User: The target is Cupin, from Alphaproteobacteria.

Target sequence: MTPKSMDGTDPATWDPAMDALAAAPRHHQVLYEDDLIRVVSVSIAPGETEPAHHHRWPSVFVIDRLVKLRDFNGKGEEIPLPIPDAFELPLTIRMPPQPLHYVRNEDATAFHGTRVEFKQGFPH

Starting binder: SKKEKVKRNVKFAKSILKELMFFPGVNEKLSESIIVAVSTWLRINLKKEKVSKKESNEYVDEVLSLVS

Here is the predicted structure of the unmutated complex.
Amino acid sequence: MTPKSMDGTDPATWDPAMDALAAAPRHHQVLYEDDLIRVVSVSIAPGETEPAHHHRWPSVFVIDRLVKLRDFNGKGEEIPLPIPDAFELPLTIRMPPQPLHYVRNEDATAFHGTRVEFKQGFPH
Amino acid sequence: SKKEKVKRNVKFAKSILKELMFFPGVNEKLSESIIVAVSTWLRINLKKEKVSKKESNEYVDEVLSLVS
Repeated sequence: MTPKSMDGTDPATWDPAMDALAAAPRHHQVLYEDDLIRVVSVSIAPGETEPAHHHRWPSVFVIDRLVKLRDFNGKGEEIPLPIPDAFELPLTIRMPPQPLHYVRNEDATAFHGTRVEFKQGFPH
Repeated sequence: SKKEKVKRNVKFAKSILKELMFFPGVNEKLSESIIVAVSTWLRINLKKEKVSKKESNEYVDEVLSLVS
């Protein structure tokens, strides 16, 4: 199979050392993994900033503790959060693969969510 | 409290299971993976709260009843 893209937009080309589990292990804990899915607990303590990392698979992100966050790309530029203006908790967001980014928790309580990653893409 | 944390874990497991199993296009193999993933998540979190193995099985059965 010939690669479809070499411009850095294909997650298969992303550096594995920058995967969330490798680059930000204090914030990402694998709860379950098989050939089809990976389940990751995501937590950010008050005042903490994650190391830069990426998420190579699309995911369903279920957030149960949402706080004041700021999101930055790999260049350190602030980017918008995928949080809707109106929501209830738990909040469920369908996420594409995310290139290098990092998040700072600017709140007094911890952020927590669970990502269920689909290694073969979202089902159709 | 322990009781409140257990209730939150069970409620959260139900929420995850519902969201994932009703995703359009979920086939039998993927649904098996989702069931194992949710069950594993719940057992880990109940163990952190020192819930017995027997009681954890009962909670897992309760959550999985949503898709039976």

Every structure and outcome discussed here is a computational prediction, and none is an experimental measurement.

The first trial is S33K. In the binder's second helix, Ser33 hydrogen-bonds to the target's Asp34 and rests against its Ile37. What does lysine do there?

Expert: The predicted effect is negative, so the starting binder remains the working design. The variant has no reliable pose, which leaves its contacts unknown. A long lysine may be unable to reproduce serine's short hydrogen bond, even though its charge complements the aspartate.

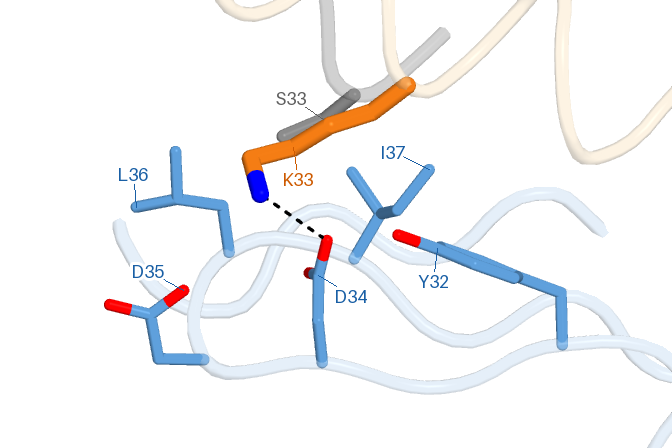
S33K is shown with the old side chain in gray, the new one in orange, and target residues Tyr32, Asp34, Asp35, Leu36 and Ile37 in blue. Throughout, dashed lines are the polar contacts of just the one model drawn; the text counts only contacts that most of the models share.

User: What about S33V, replacing the same serine beside the target's Asp34 and Ile37?

Expert: This variant is predicted to bind much more weakly, and serine stays. Its placement is also uncertain. Both replacements are bulkier than serine and lack its hydroxyl, which suggests that the site suits a small hydrogen-bonding side chain.

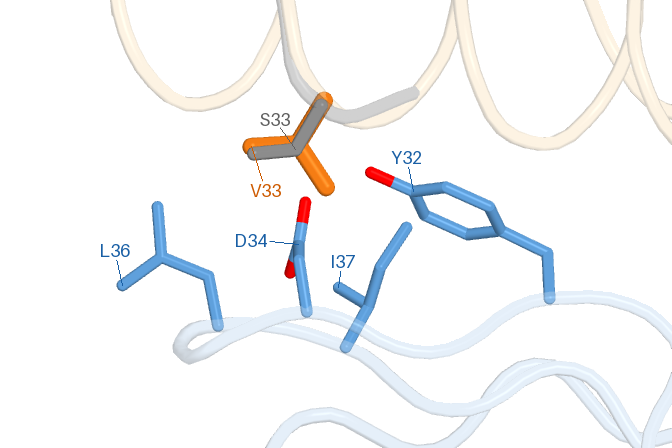
S33V is laid onto the earlier design's pose, beside target residues Tyr32, Asp34, Leu36 and Ile37.

User: Phe23, in a binder loop, touches the target's Val60, Arg94, Phe122 and Pro123. How does F23Y fare?

Expert: Weaker binding is predicted, so the swap is dropped. No dependable pose shows where the tyrosine goes. One possibility is that its added hydroxyl lands in largely nonpolar surroundings without a partner.

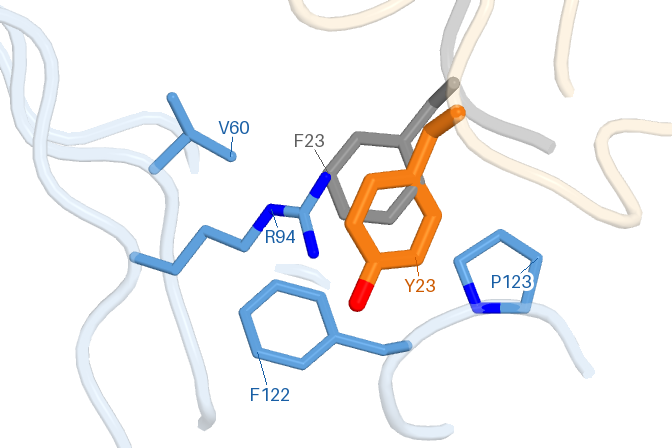
F23Y appears with target residues Val60, Arg94, Phe122 and Pro123.

User: In the binder's first helix, Ile16 only grazes the target's Val62, Thr114 and Val116. What happens with I16L?

Expert: The predicted effect is strongly positive, and I16L enters the working design. Leu16 settles against the target's Val62. Meanwhile, binder Phe12 loses contact with target Asp64, and binder Trp41 with target Leu31. Leucine branches farther from the backbone than isoleucine and generally suits helices better, so the gain may come from both fit and helix stability.

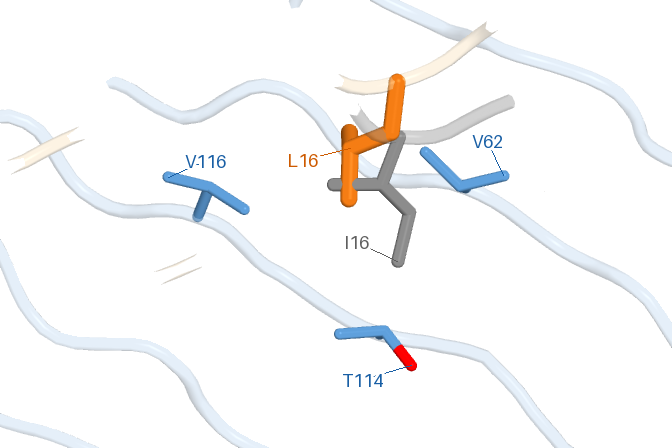
I16L is drawn with target residues Val62, Thr114 and Val116.

User: The binder's loop residue Val26 leans on the target's Pro123. What does V26L do?

Expert: Predicted binding is about the same, and valine is retained. Leu26 only skims that proline, so the extra carbon seems to find nothing useful to cover.

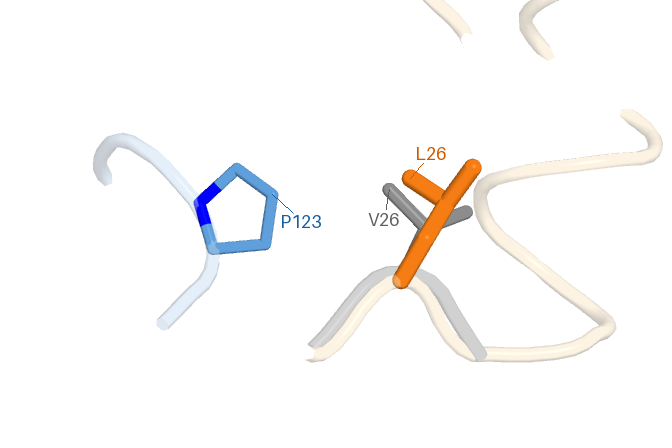
V26L is shown beside the target's Pro123.

User: Thr40, in the binder's second helix, lies against the target's Leu31 and Tyr32. How about T40D?

Expert: The variant is predicted to bind far more weakly and is set aside. Asp40 keeps just a faint contact with the target's Tyr32. Elsewhere, binder Phe12 picks up target Asp64 and Thr114, while binder Trp41 loses that threonine. A charged carboxylate is costly to shield from water, and probably makes a poor neighbor for a leucine and an aromatic ring.

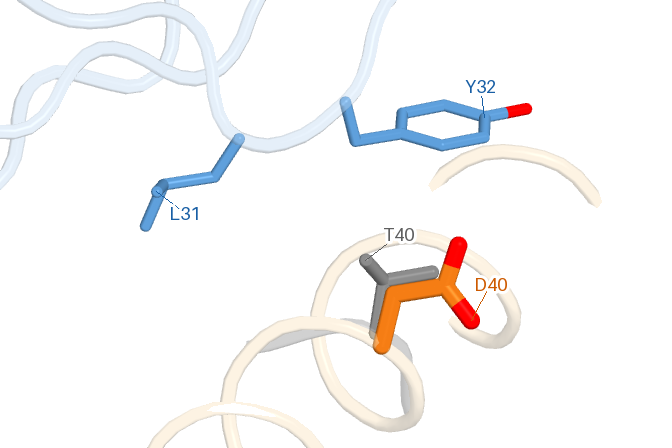
T40D appears next to target residues Leu31 and Tyr32.

User: F23G removes the binder's ring that meets the target's Val60, Arg94, Phe122 and Pro123. What is the result?

Expert: A large negative effect is predicted, so Phe23 stays. Gly23 merely brushes the target's His124. Binder Leu20 loses target Val60, and binder Pro24 loses its backbone hydrogen bond to His124. The binder's Glu19 gains a backbone hydrogen bond to that histidine, and its Leu30 reaches target Ile37, but these apparently cannot compensate. The ring likely both fills this patch and positions the loop.

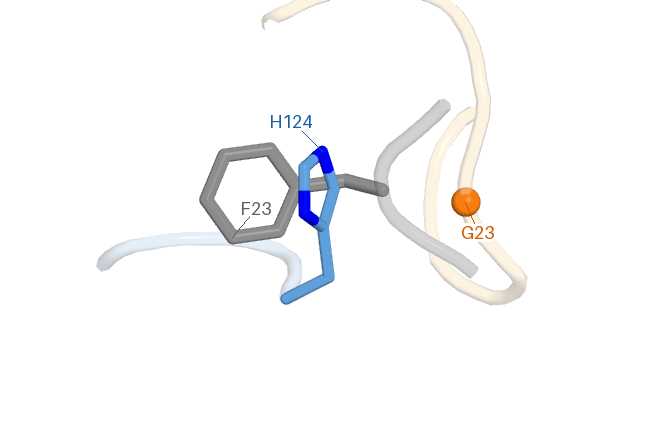
F23G is shown near the target's His124, with the old binder laid onto the new pose.

User: Ser15, in the binder's first helix, has no consistent contact with the target. What comes of S15I?

Expert: It is predicted to bind much more tightly, and the working design becomes S15I+I16L. Ile15 reaches the target's Pro90. Binder Phe12 also gains target Asp64 and Thr114, while binder Trp41 lets go of that threonine. The larger, nonpolar side chain probably extends the interface over surface that serine leaves uncovered.

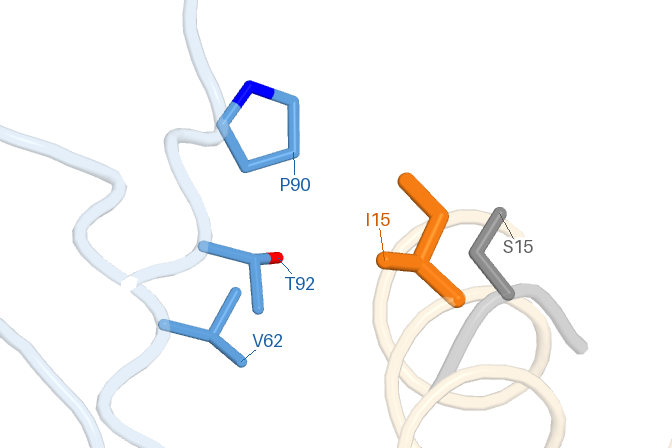
S15I is drawn with target residues Val62, Pro90 and Thr92.

User: Farther along that binder helix, Leu20 nestles among the target's Val60, Val116 and Phe118. What does L20I give?

Expert: Predicted binding is much weaker, and leucine is kept. Ile20 touches the same target residues, so the contacts do not explain the drop. Isoleucine's particular shape may fit this spot awkwardly.

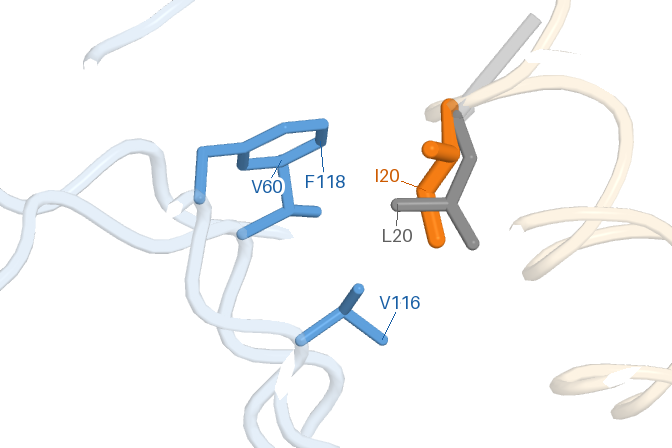
L20I appears among target residues Val60, Val116 and Phe118.

User: The binder's Phe12, also in the first helix, now touches the target's Val62, Asp64, Pro90 and Thr114. How does F12I compare?

Expert: The predicted effect is positive, making F12I+S15I+I16L the working design. Ile12 retains only the target's Asp64, while binder Leu16 picks up contact with target Val62 in this comparison. Removing the bulky ring may let neighboring side chains seat better, which could matter more than the reach of this one residue.

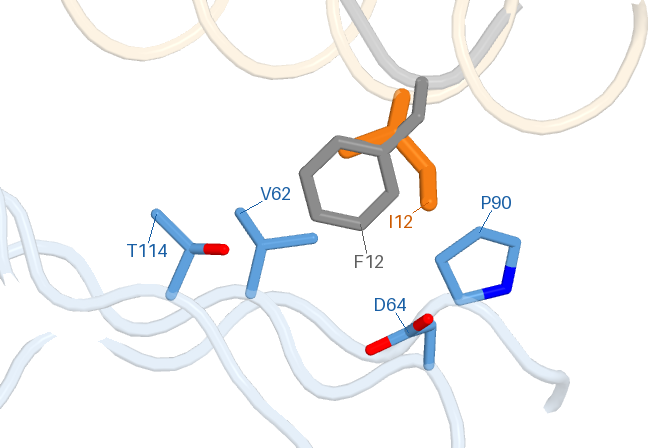
F12I is shown with target residues Val62, Asp64, Pro90 and Thr114.

User: Leu30, in the binder's second helix, sits against the target's Leu36, Phe118 and Pro123. What about L30H?

Expert: The predicted effect is neutral, so the working design keeps leucine. His30 holds on to the target's Phe118 and Pro123 but not its Leu36. A flat, usually uncharged ring may be an adequate substitute against phenylalanine and proline.

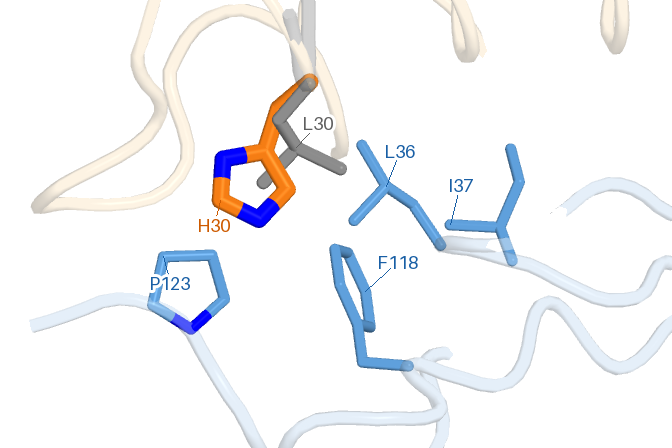
L30H is drawn beside target residues Leu36, Ile37, Phe118 and Pro123.

User: In the same binder helix, Asn45 has only a glancing contact with the target's Leu31. What does N45Y change?

Expert: Predicted binding hardly moves, and the swap is not carried forward. Tyr45 does lie against the target's Leu31 and His112, and it hydrogen-bonds to target Ser41 and His112. These additions bring no evident benefit, perhaps because the new bonds only replace ones made with water.

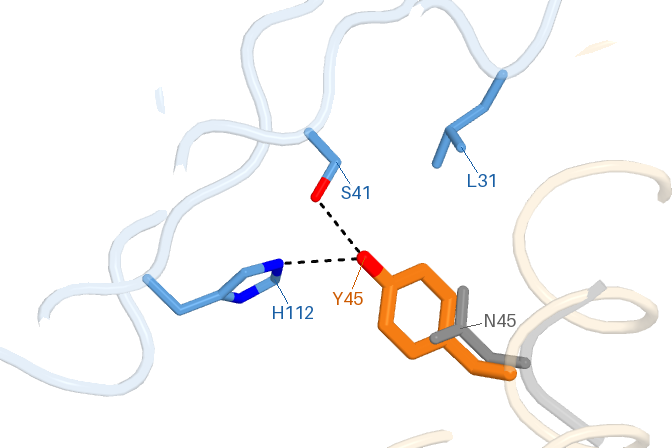
N45Y appears with target residues Leu31, Ser41 and His112.

User: Leu66, in the binder's third helix, makes no lasting contact with the target. And L66I?

Expert: The prediction is essentially unchanged, and leucine remains. Ile66 does not engage the target either. A conservative swap away from the interface presumably leaves the binding surface as it is.

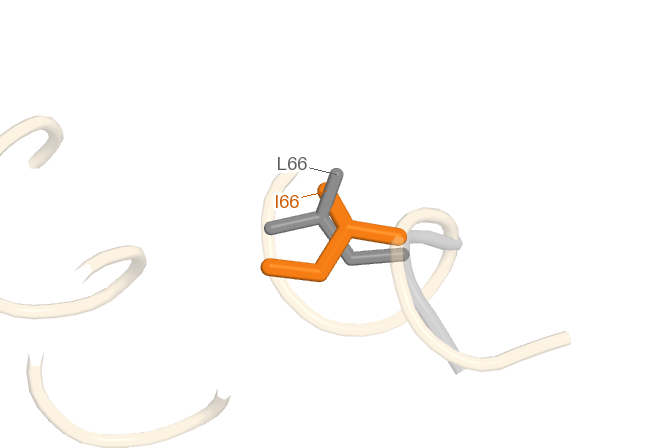
L66I is shown with no target residue close enough to be drawn.

User: The binder's Phe23 now meets the target's Val60, Arg94, Phe118, Phe122 and Pro123. How does the F23W trial turn out?

Expert: It is predicted to bind about as tightly as the working design, which keeps phenylalanine. Trp23 retains the target's Arg94, Phe122 and Pro123, trading Val60 and Phe118 for His124. Binder Gly25 adds a backbone hydrogen bond with target Pro123. Taken with tyrosine and glycine, this suggests that the site needs a large, mostly nonpolar ring and tolerates extra width better than a hydroxyl at the tip.

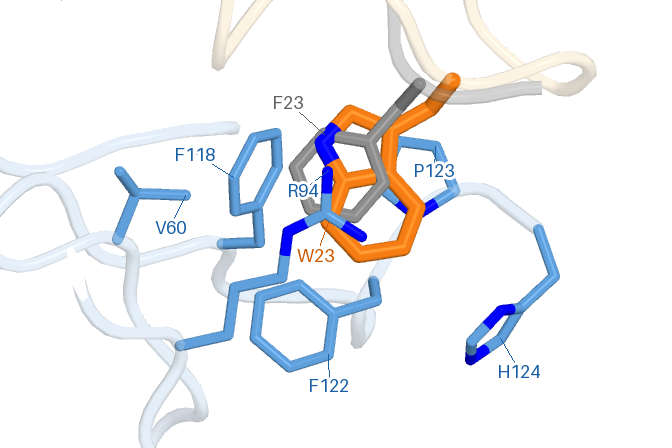
F23W is drawn among target residues Val60, Arg94, Phe118, Phe122, Pro123 and His124.

User: What happens with L30R, where the binder's leucine touches the target's Leu36, Phe118 and Pro123?

Expert: The predicted effect is strongly negative, and the swap is rejected. Arg30 keeps the target's Phe118 and Pro123, and binder Trp41 gains target Thr114. Contact with the target's Leu36 disappears, but histidine loses it too without penalty. The likelier problem is arginine's length and persistent charge in a hydrophobic patch.

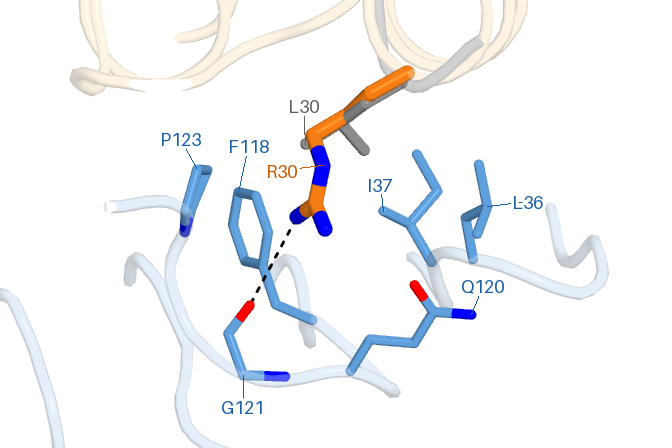
L30R appears with target residues Leu36, Ile37, Phe118, Gln120, Gly121 and Pro123.

User: Val36, in the binder's second helix, rests on the target's Tyr32. What does V36M do?

Expert: No appreciable change in binding is predicted, so valine stays. Met36 meets the same tyrosine, and binder Ala37 gains contact with target Ile37. Either nonpolar side chain seems able to cover this part of the ring.

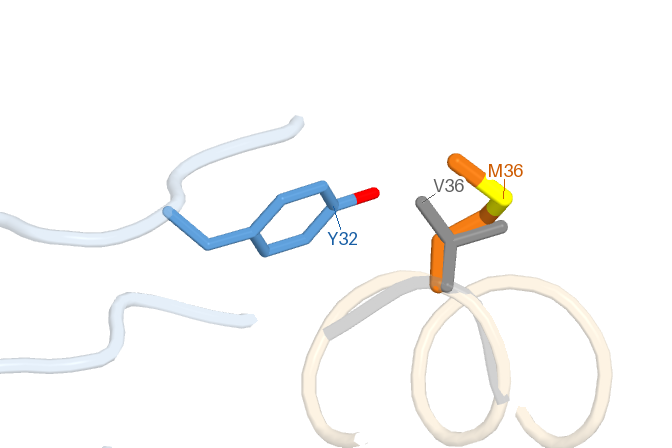
V36M is shown beside the target's Tyr32.

User: And L20V, at the binder leucine that contacts the target's Val60, Val116 and Phe118?

Expert: Predicted binding is roughly level with the working design, which retains leucine. Val20 touches the same target residues. Valine and isoleucine both branch next to the backbone, so that feature alone cannot account for the large drop with L20I. Isoleucine's additional carbon may point somewhere crowded, though the contacts do not show it.

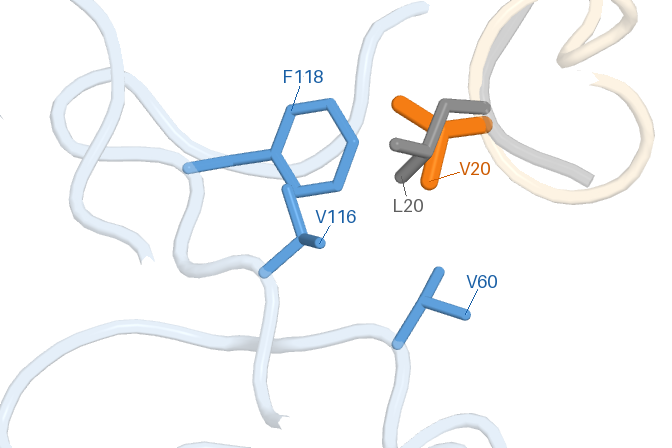
L20V is drawn with target residues Val60, Val116 and Phe118.

User: Which design ranks best overall?

Expert: The one carrying F12I+S15I+I16L, with all three swaps in the first helix. It is predicted to bind much more tightly than the starting binder, and its interface is modelled with confidence.

Its sequence is: SKKEKVKRNVKIAKILLKELMFFPGVNEKLSESIIVAVSTWLRINLKKEKVSKKESNEYVDEVLSLVS

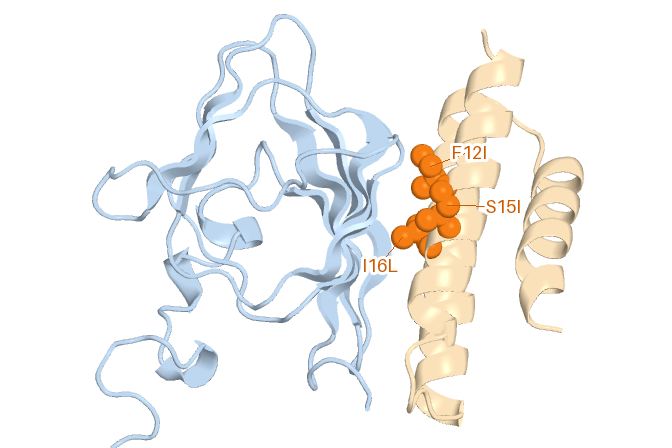
The whole final complex is shown with the target in pale blue, the binder in pale orange, and the side chains that differ from the start as orange spheres.

User: What does this target want from a binder?

Expert: The predictions favor aliphatic side chains of the right shape along the binder's first helix. Ile12 meets target Asp64, Ile15 covers target Val62 and Pro90, and Leu16 shares that valine. Binder position 20 takes leucine or valine against the target's Val60, Val116 and Phe118.

In the binder's loop, they favor phenylalanine or tryptophan at position 23, beside the target's Arg94, Phe122 and Pro123. The neighboring binder Pro24 adds a backbone hydrogen bond to target His124.

In the second helix, they favor leucine or histidine at position 30 against target Phe118 and Pro123, and a small serine at 33 to hydrogen-bond with target Asp34. The binder's Val36, Ala37 and Thr40 offer an uncharged surface to target Tyr32, with methionine also acceptable at 36. Binder Trp41 and Ile44 cover target Leu31, and the tryptophan hydrogen-bonds to target Thr114, though neither position is varied here.

The choices predicted to weaken binding are isoleucine at binder position 20, glycine or tyrosine at 23, arginine at 30, lysine or valine at 33, and aspartate at 40. Overall, the predictions favor a closely fitting, mostly nonpolar surface, and added contacts alone do not guarantee a gain.